Residue replacements in a minibinder against a glucagon receptor-like protein

The target was a glucagon receptor-like protein from Neognathae, possibly a single domain of it.

Target sequence: MGRPPLLSRVLRGTEDRSAQATLLAWHQYRLTCEQHLRLAPPSPGPVCNRSFDLYACWGDGTPNSTVTVPCPSYLPWHHRVQGGVVVRRCGPDGRWETDESGRTWQDNSQCEDTAPGQPLQ

Starting binder sequence: QKKKSFFSKKSKEEIEELIKKVEEMLENIEDPEDVEELRELLEKFLENGDENLELVLQAFVRAWQKSQ

Computed backbone of the complex, before any changes:
């Protein structure tokens, strides 16, 4: 056996979030999300549809509600945003609400790597 | 005037800078499977400017820059 195991390399220095470690974490997040969404039972009645949107994992949204999910765990700075959430609105018709450009409205400001309240530049 | 959407319209220059940084990162990653996958994400971003993919790519670039 001429090659060191990749698992051993990844486990050492696990507090570092290199690009490779972030990509691996993103993959695990995506796979876990997709499996969870596939296995979750269908919702009765109209809901905002579950999806992995490339950034975060959304379950079915209750109509006429604010829906939140935790900041994605793959973010390199996740330890600074552990209490934060990504926010969406699910409209009364079971459609995710959109912004003025027609894209799904989403607030991920609690998950940014800039500390809240300080950029007084 | 906080916008309702976090997705601010970015200038062409800001988008081009992100693309350049992603390409620089790709030149420095050793694992070819990682390179191929990040390239596929970049190509998806180039097709339609997906704002969530922009957030993901920015996260990768920041991790890479910190490890320099």
């Amino acid at each position: 056996m001429g090659r060191p195991p990749l698992l051993s390399r990844v486990l050492r220095g696990t507090e570092d979030r290199s690009a490779q470690a972030t990509l691996l974490a993103w993959h695990q997040y995506r796979l876990t999300c997709e499996q969870h969404l596939r296995l979750a039972p269908p919702s009765p009645g109209p809901v905002c549809n579950r999806s992995f949107d490339l950034y975060a994992c959304w379950g079915d949204g209750t109509p006429n509600s604010t829906v939140t999910v935790p900041c994605p765990s793959y973010l390199p700075w996740h330890h600074r945003v552990q209490g934060g959430v990504v926010v969406r609105r699910c409209g009364p018709d079971g459609r995710w609400e959109t912004d003025e450009s027609g894209r799904t409205w989403q607030d991920n400001s609690q998950c940014e790597d800039t500390a809240p309240g300080q950029p007084l530049q | 005037q906080k916008k309702k959407s976090f997705f601010s319209k970015k200038s062409k220059e800001e988008i081009e800078e992100l693309i350049k940084k992603v390409e620089e990162m790709l030149e420095n990653i050793e694992d070819p499977e990682d390179v191929e996958e990040l390239r596929e994400l970049l190509e998806k971003f180039l097709e339609n400017g997906d704002e969530n993919l922009e957030l993901v790519l920015q996260a990768f670039v920041r991790a890479w820059q910190k490890s320099q």

All structures and binding changes described here were computer predictions, not laboratory measurements.

1. F6A was predicted to be harmless. The phenylalanine sat in a loop near the binder's N-terminus and rested against target D107, and alanine still reached that residue. The aromatic ring therefore seemed dispensable. With nothing gained overall, the starting sequence remained the best design so far.

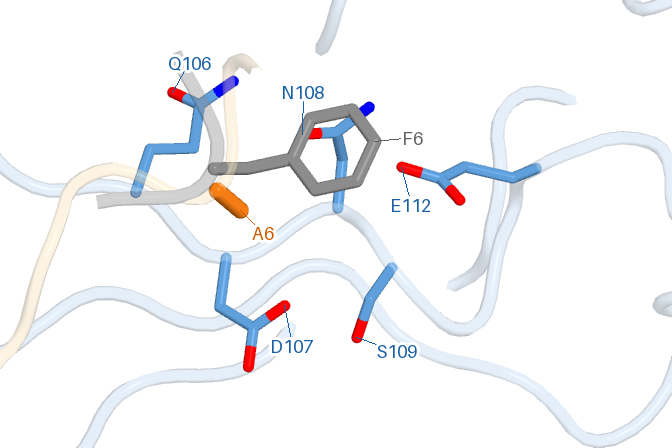
F6A near target Q106, D107 and N108, with the old side chain in gray, the new one in orange and target residues in blue. Throughout, dashed lines are the polar contacts of just the one model drawn; a bond that most other predictions lack is treated as absent in the text.

2. L41Y made the modelled interaction much weaker and was dropped. In binder helix 2, the leucine had lain against target W26. Tyrosine instead touched target R30 and hydrogen-bonded to target E34, and the binder shifted. The longer, more polar side chain probably could not fit where leucine had, and the new hydrogen bond did not appear to compensate.

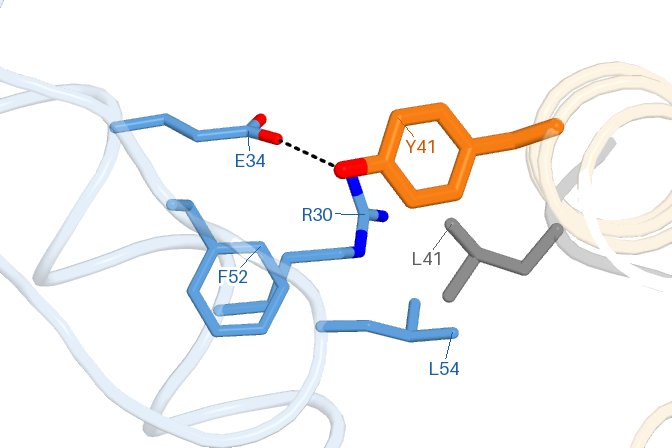
L41Y with target R30, E34, F52 and L54, the old binder superimposed on the new pose.

3. F60P was predicted to impair binding severely and was rejected. F60, in binder helix 3, had covered T22, L23 and W26 on a target helix; with proline, the binder could not be placed reliably. Proline removes the aromatic surface and also lacks the backbone NH that a helix needs for hydrogen bonding, so either loss could have been responsible.

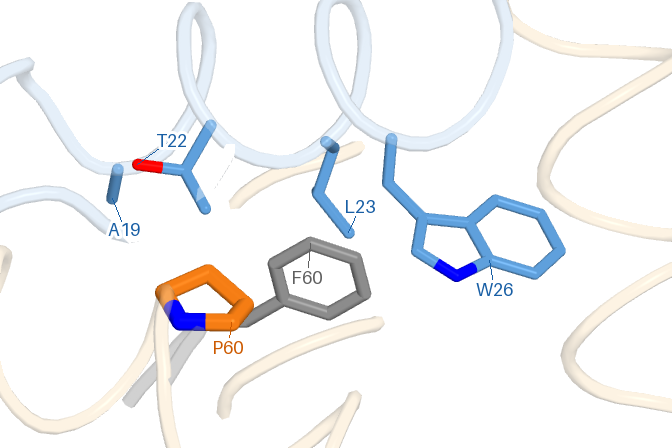
F60P beside target A19, T22, L23 and W26.

4. L41D was predicted to be very harmful, so leucine stayed. Its contact with target W26 gave way to a complex with no dependable arrangement. Aspartate is short, charged and costly to bury against an indole ring. Together with the tyrosine result, this suggested that the site needed a nonpolar side chain of moderate size.

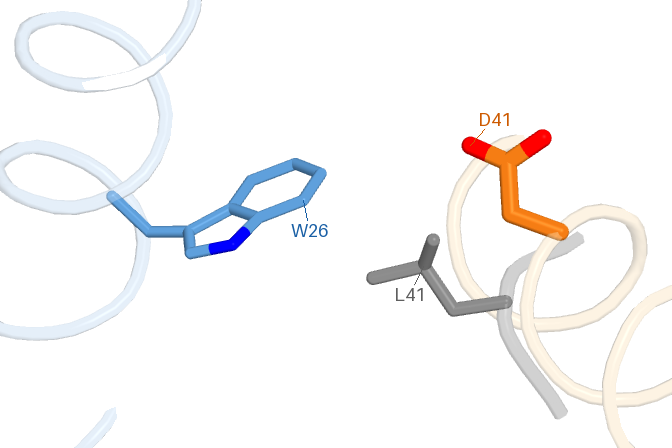
L41D and target W26, with the variant superimposed on the earlier design's pose.

5. With M25E, the modelled interaction became far weaker, and the replacement was discarded. The methionine in binder helix 1 had only grazed target A19. Glutamate lay against target A19 and Q20 and hydrogen-bonded to the Q20 backbone, while binder F6 lost target D107. The added contacts did not explain the decline. One possibility was that methionine helped hold the binder's own helices together.

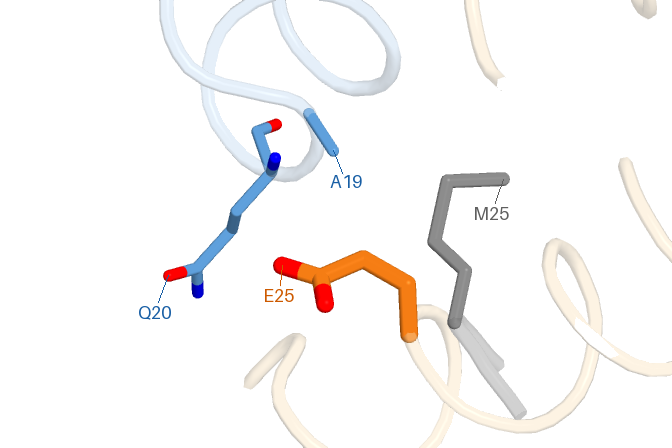
M25E with target A19 and Q20, the old binder overlaid on the new pose.

6. G49K left predicted binding essentially unchanged and was not kept. In the loop between binder helices 2 and 3, glycine and lysine alike only brushed target R103, so there was probably room for the added side chain. Elsewhere, binder A63 gained a contact with target A19 and binder K66 formed a salt bridge with target D16, without any net benefit.

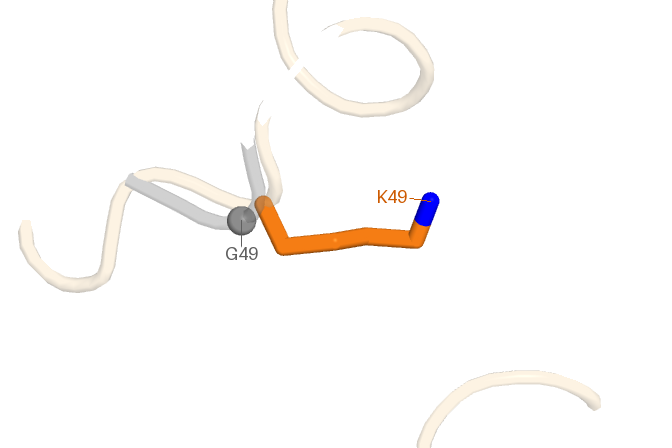
G49K, with no target residue near enough to be drawn.

7. N52E weakened the modelled interaction greatly, and asparagine was retained. Early in binder helix 3, N52 had hydrogen-bonded to the side chain and backbone of target D53 and to target Q106, while resting against target Y55. Glutamate still touched these residues but made none of the hydrogen bonds, and the binder moved. The likely cause was the exchange of a neutral amide, able to donate hydrogen bonds, for a longer, negative side chain next to the negative D53.

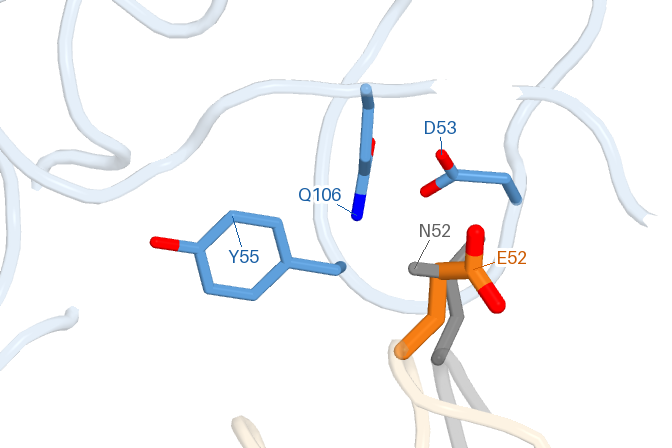
N52E among target D53, Y55 and Q106.

8. K4R was predicted to be harmless but offered no reason to change the design. This binder loop residue made a backbone hydrogen bond with target W105 both before and after. A swap that preserved both that bond and the positive charge plausibly altered little that the target could sense.

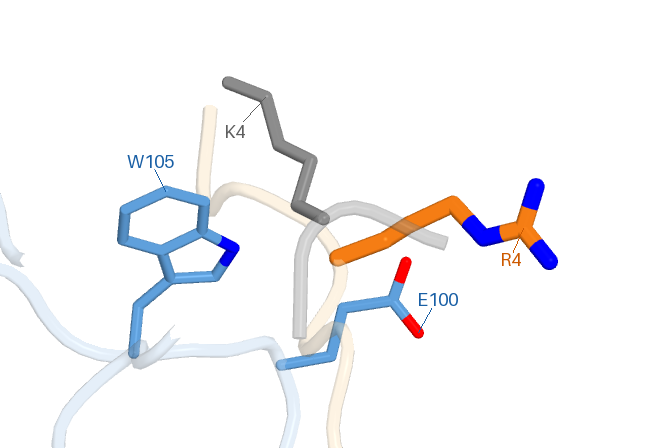
K4R near target E100 and W105.

9. L53R was predicted to be highly harmful and was set aside. The leucine in binder helix 3 had met target L54 in a purely hydrophobic contact. With arginine, no trustworthy binding mode emerged. A long, charged side chain was probably a poor partner for a leucine, whose side chain offers neither a countercharge nor hydrogen bonds.

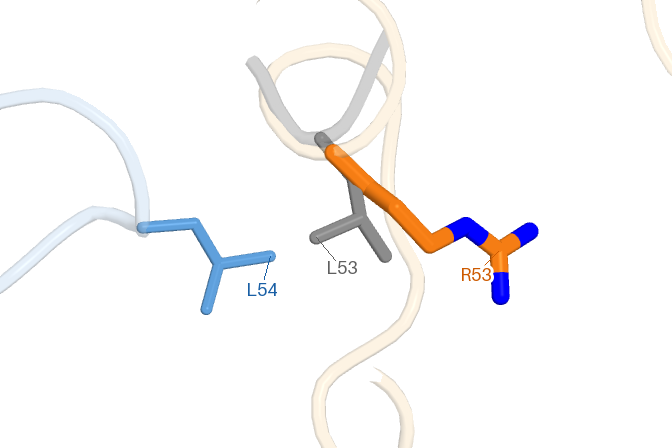
L53R next to target L54.

10. A63L sharply impaired predicted binding and was not carried forward. The alanine, late in binder helix 3, had nestled against target S18 and P76. The leucine variant's position on the target was uncertain. Since both side chains are nonpolar, size was the likely problem: a methyl group allows a close approach that leucine could obstruct.

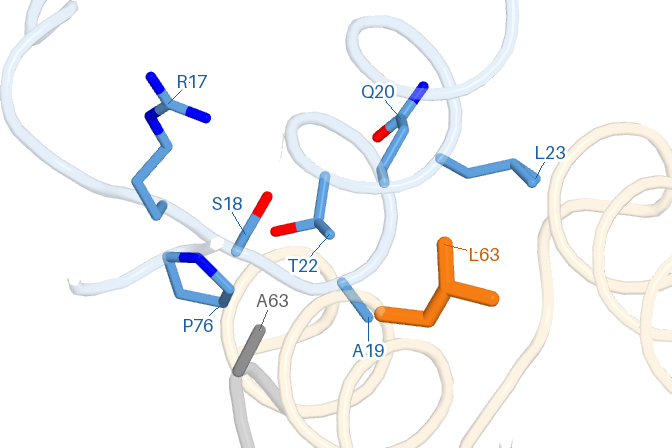
A63L near target S18, A19, T22 and P76, the variant overlaid on the earlier design's pose.

11. After L53F, the modelled interaction was much weaker, so the starting sequence was still the best design so far. Phenylalanine kept the contact with target L54, but the binder shifted and its F6 came away from target D107. With arginine also disfavored here, hydrophobicity alone seemed insufficient, and leucine's size and shape probably mattered too.

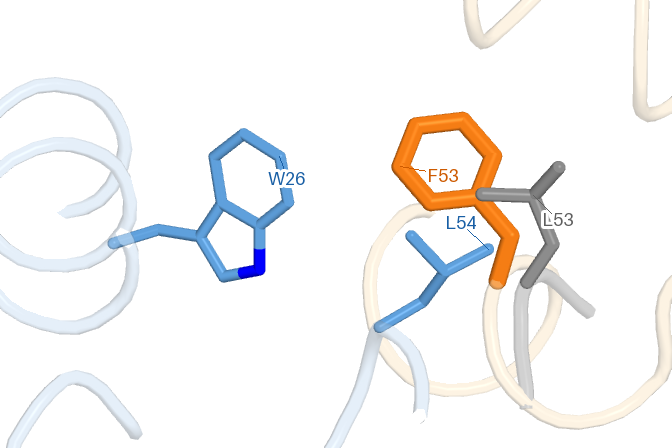
L53F beside target W26 and L54.

12. N48T was predicted to improve binding and gave the new best design so far. At the end of binder helix 2, both residues made only glancing contact with target R103. Elsewhere, binder A63 gained target A19, binder K66 formed a salt bridge with target D16, and binder L38 lost target L23. Those gains had also appeared with G49K, to no benefit, so the contacts did not explain the improvement. A subtle effect on the end of the helix was possible.

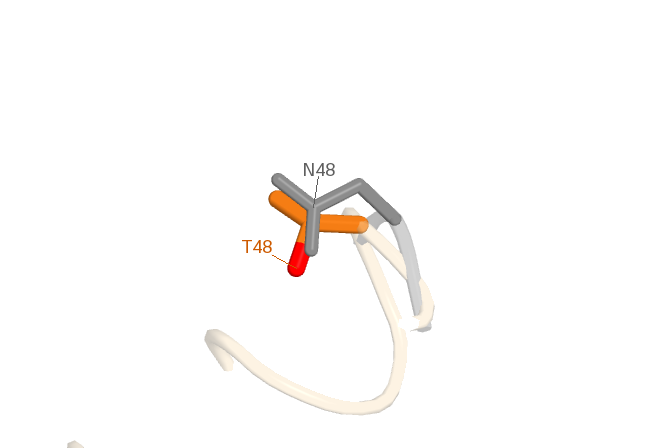
N48T, with no target residue close enough to be shown.

13. T48W made the modelled interaction far weaker than that of the N48T design, and threonine stayed. Tryptophan gave up the faint contact with target R103 and found no consistent partner. The binder's N-terminal loop also lost contacts, those of K4 and F6 with target W105 and of S5 with target D99. The bulky ring may have disturbed the interface indirectly.

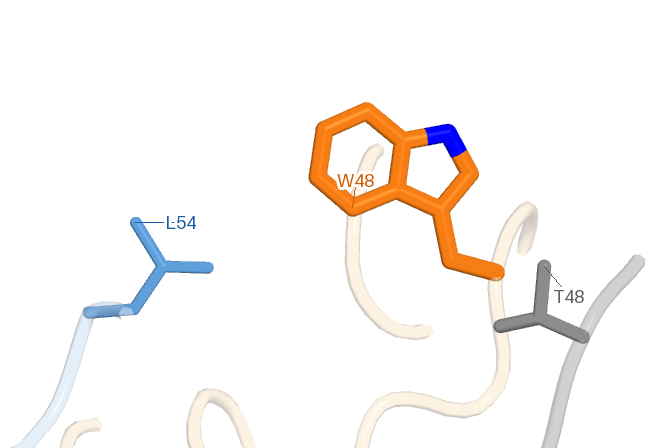
T48W with target L54.

14. E51K made no appreciable difference to predicted binding and was not adopted. At the start of binder helix 3, glutamate had formed a salt bridge with target R103 but also sat near the negative target D99. Lysine hardly reached R103. Losing an attraction and a repulsion together may have balanced out, or the salt bridge may have contributed little to begin with.

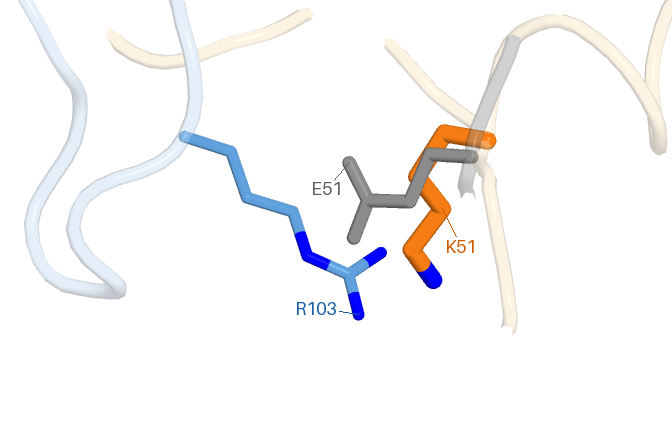
E51K near target R103.

15. L55F was predicted to be harmful, so leucine was kept. Both side chains leaned on target Y55 from binder helix 3, but with phenylalanine, binder K4 and F6 lost target W105 and binder S5 lost target D99. The larger ring may have crowded the region where the binder's N-terminal loop met the target.

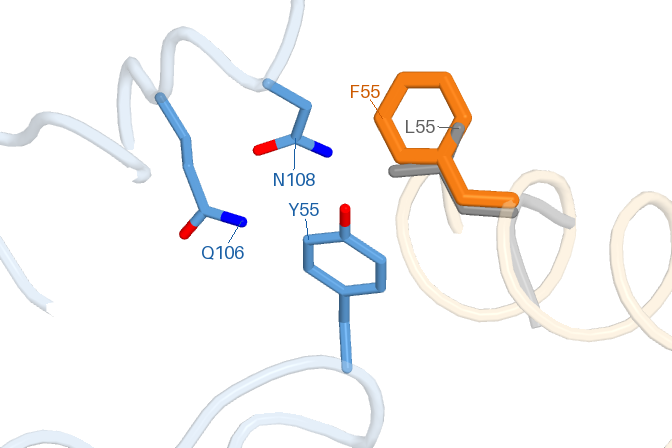
L55F among target Y55, Q106 and N108.

16. With F7Y, the modelled interaction stayed about the same, as did the best design so far. Phenylalanine in the binder's N-terminal loop had touched target Q106, whereas tyrosine had no persistent contact with the target. That this cost so little suggested a minor role for the side chain, much as at neighboring binder F6.

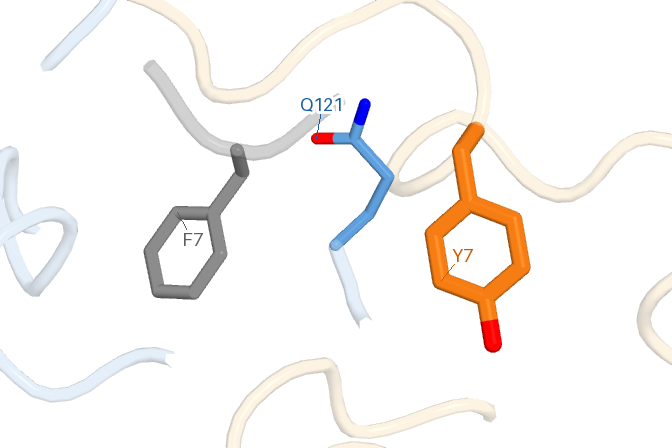
F7Y with target Q121, the old binder superimposed on the new pose.

17. E37M made the modelled interaction stronger and was kept alongside N48T. In binder helix 2, glutamate had lain against target W26 and H27 and hydrogen-bonded to H27. Methionine gave up that bond, still touched both residues and also reached target L23. Its flexible, nonpolar side chain probably suited this largely hydrophobic helix face better than a carboxylate did. The gain came even though binder F6 lost target W105 and binder A59 lost target P76.

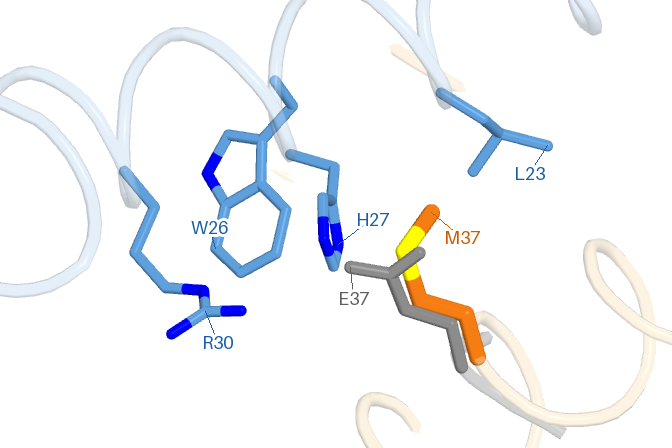
E37M beside target L23, W26, H27 and R30.

The best design overall was N48T/E37M, which was predicted to bind better than the starting design and had a confidently modelled interface.

Final binder sequence: QKKKSFFSKKSKEEIEELIKKVEEMLENIEDPEDVEMLRELLEKFLETGDENLELVLQAFVRAWQKSQ

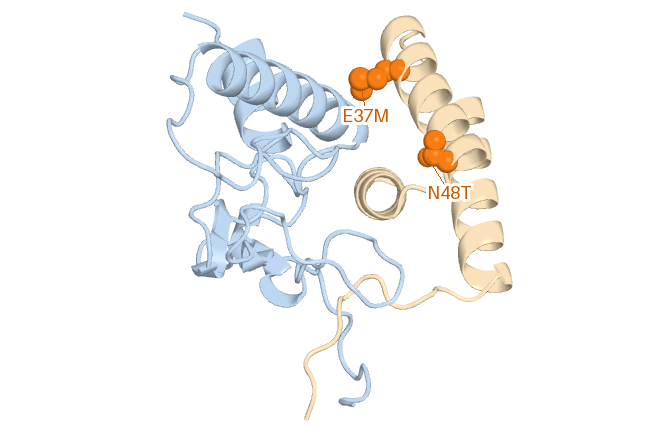
The whole final complex, with the target in pale blue, the binder in pale orange and the side chains changed by N48T/E37M as orange spheres.

The predictions favored a binder that covered the target's L23, W26 and L54 with well-fitted nonpolar side chains. On the binder, that meant methionine over glutamate at 37, leucine at 41 and 53, and phenylalanine at 60, although only proline was tried against the last. They also favored leucine at binder position 55 against target Y55, a small alanine at 63 near target P76, and asparagine at 52 to hydrogen-bond with target D53 and Q106. Binder V56 and A59 rested on target aromatic residues and binder R62 paired with target D113, but these positions were never varied.

At the margins, the predictions preferred methionine to glutamate at binder position 25 and threonine to asparagine or tryptophan at 48, for reasons the contacts left open. Binder positions 4, 6, 7, 49 and 51 tolerated the replacements tried. The things to avoid in the binder, by these predictions, were charge at the hydrophobic positions 41 and 53, an acidic residue facing target D53, proline within helix 3, and extra bulk at 41, 48, 53, 55 or 63.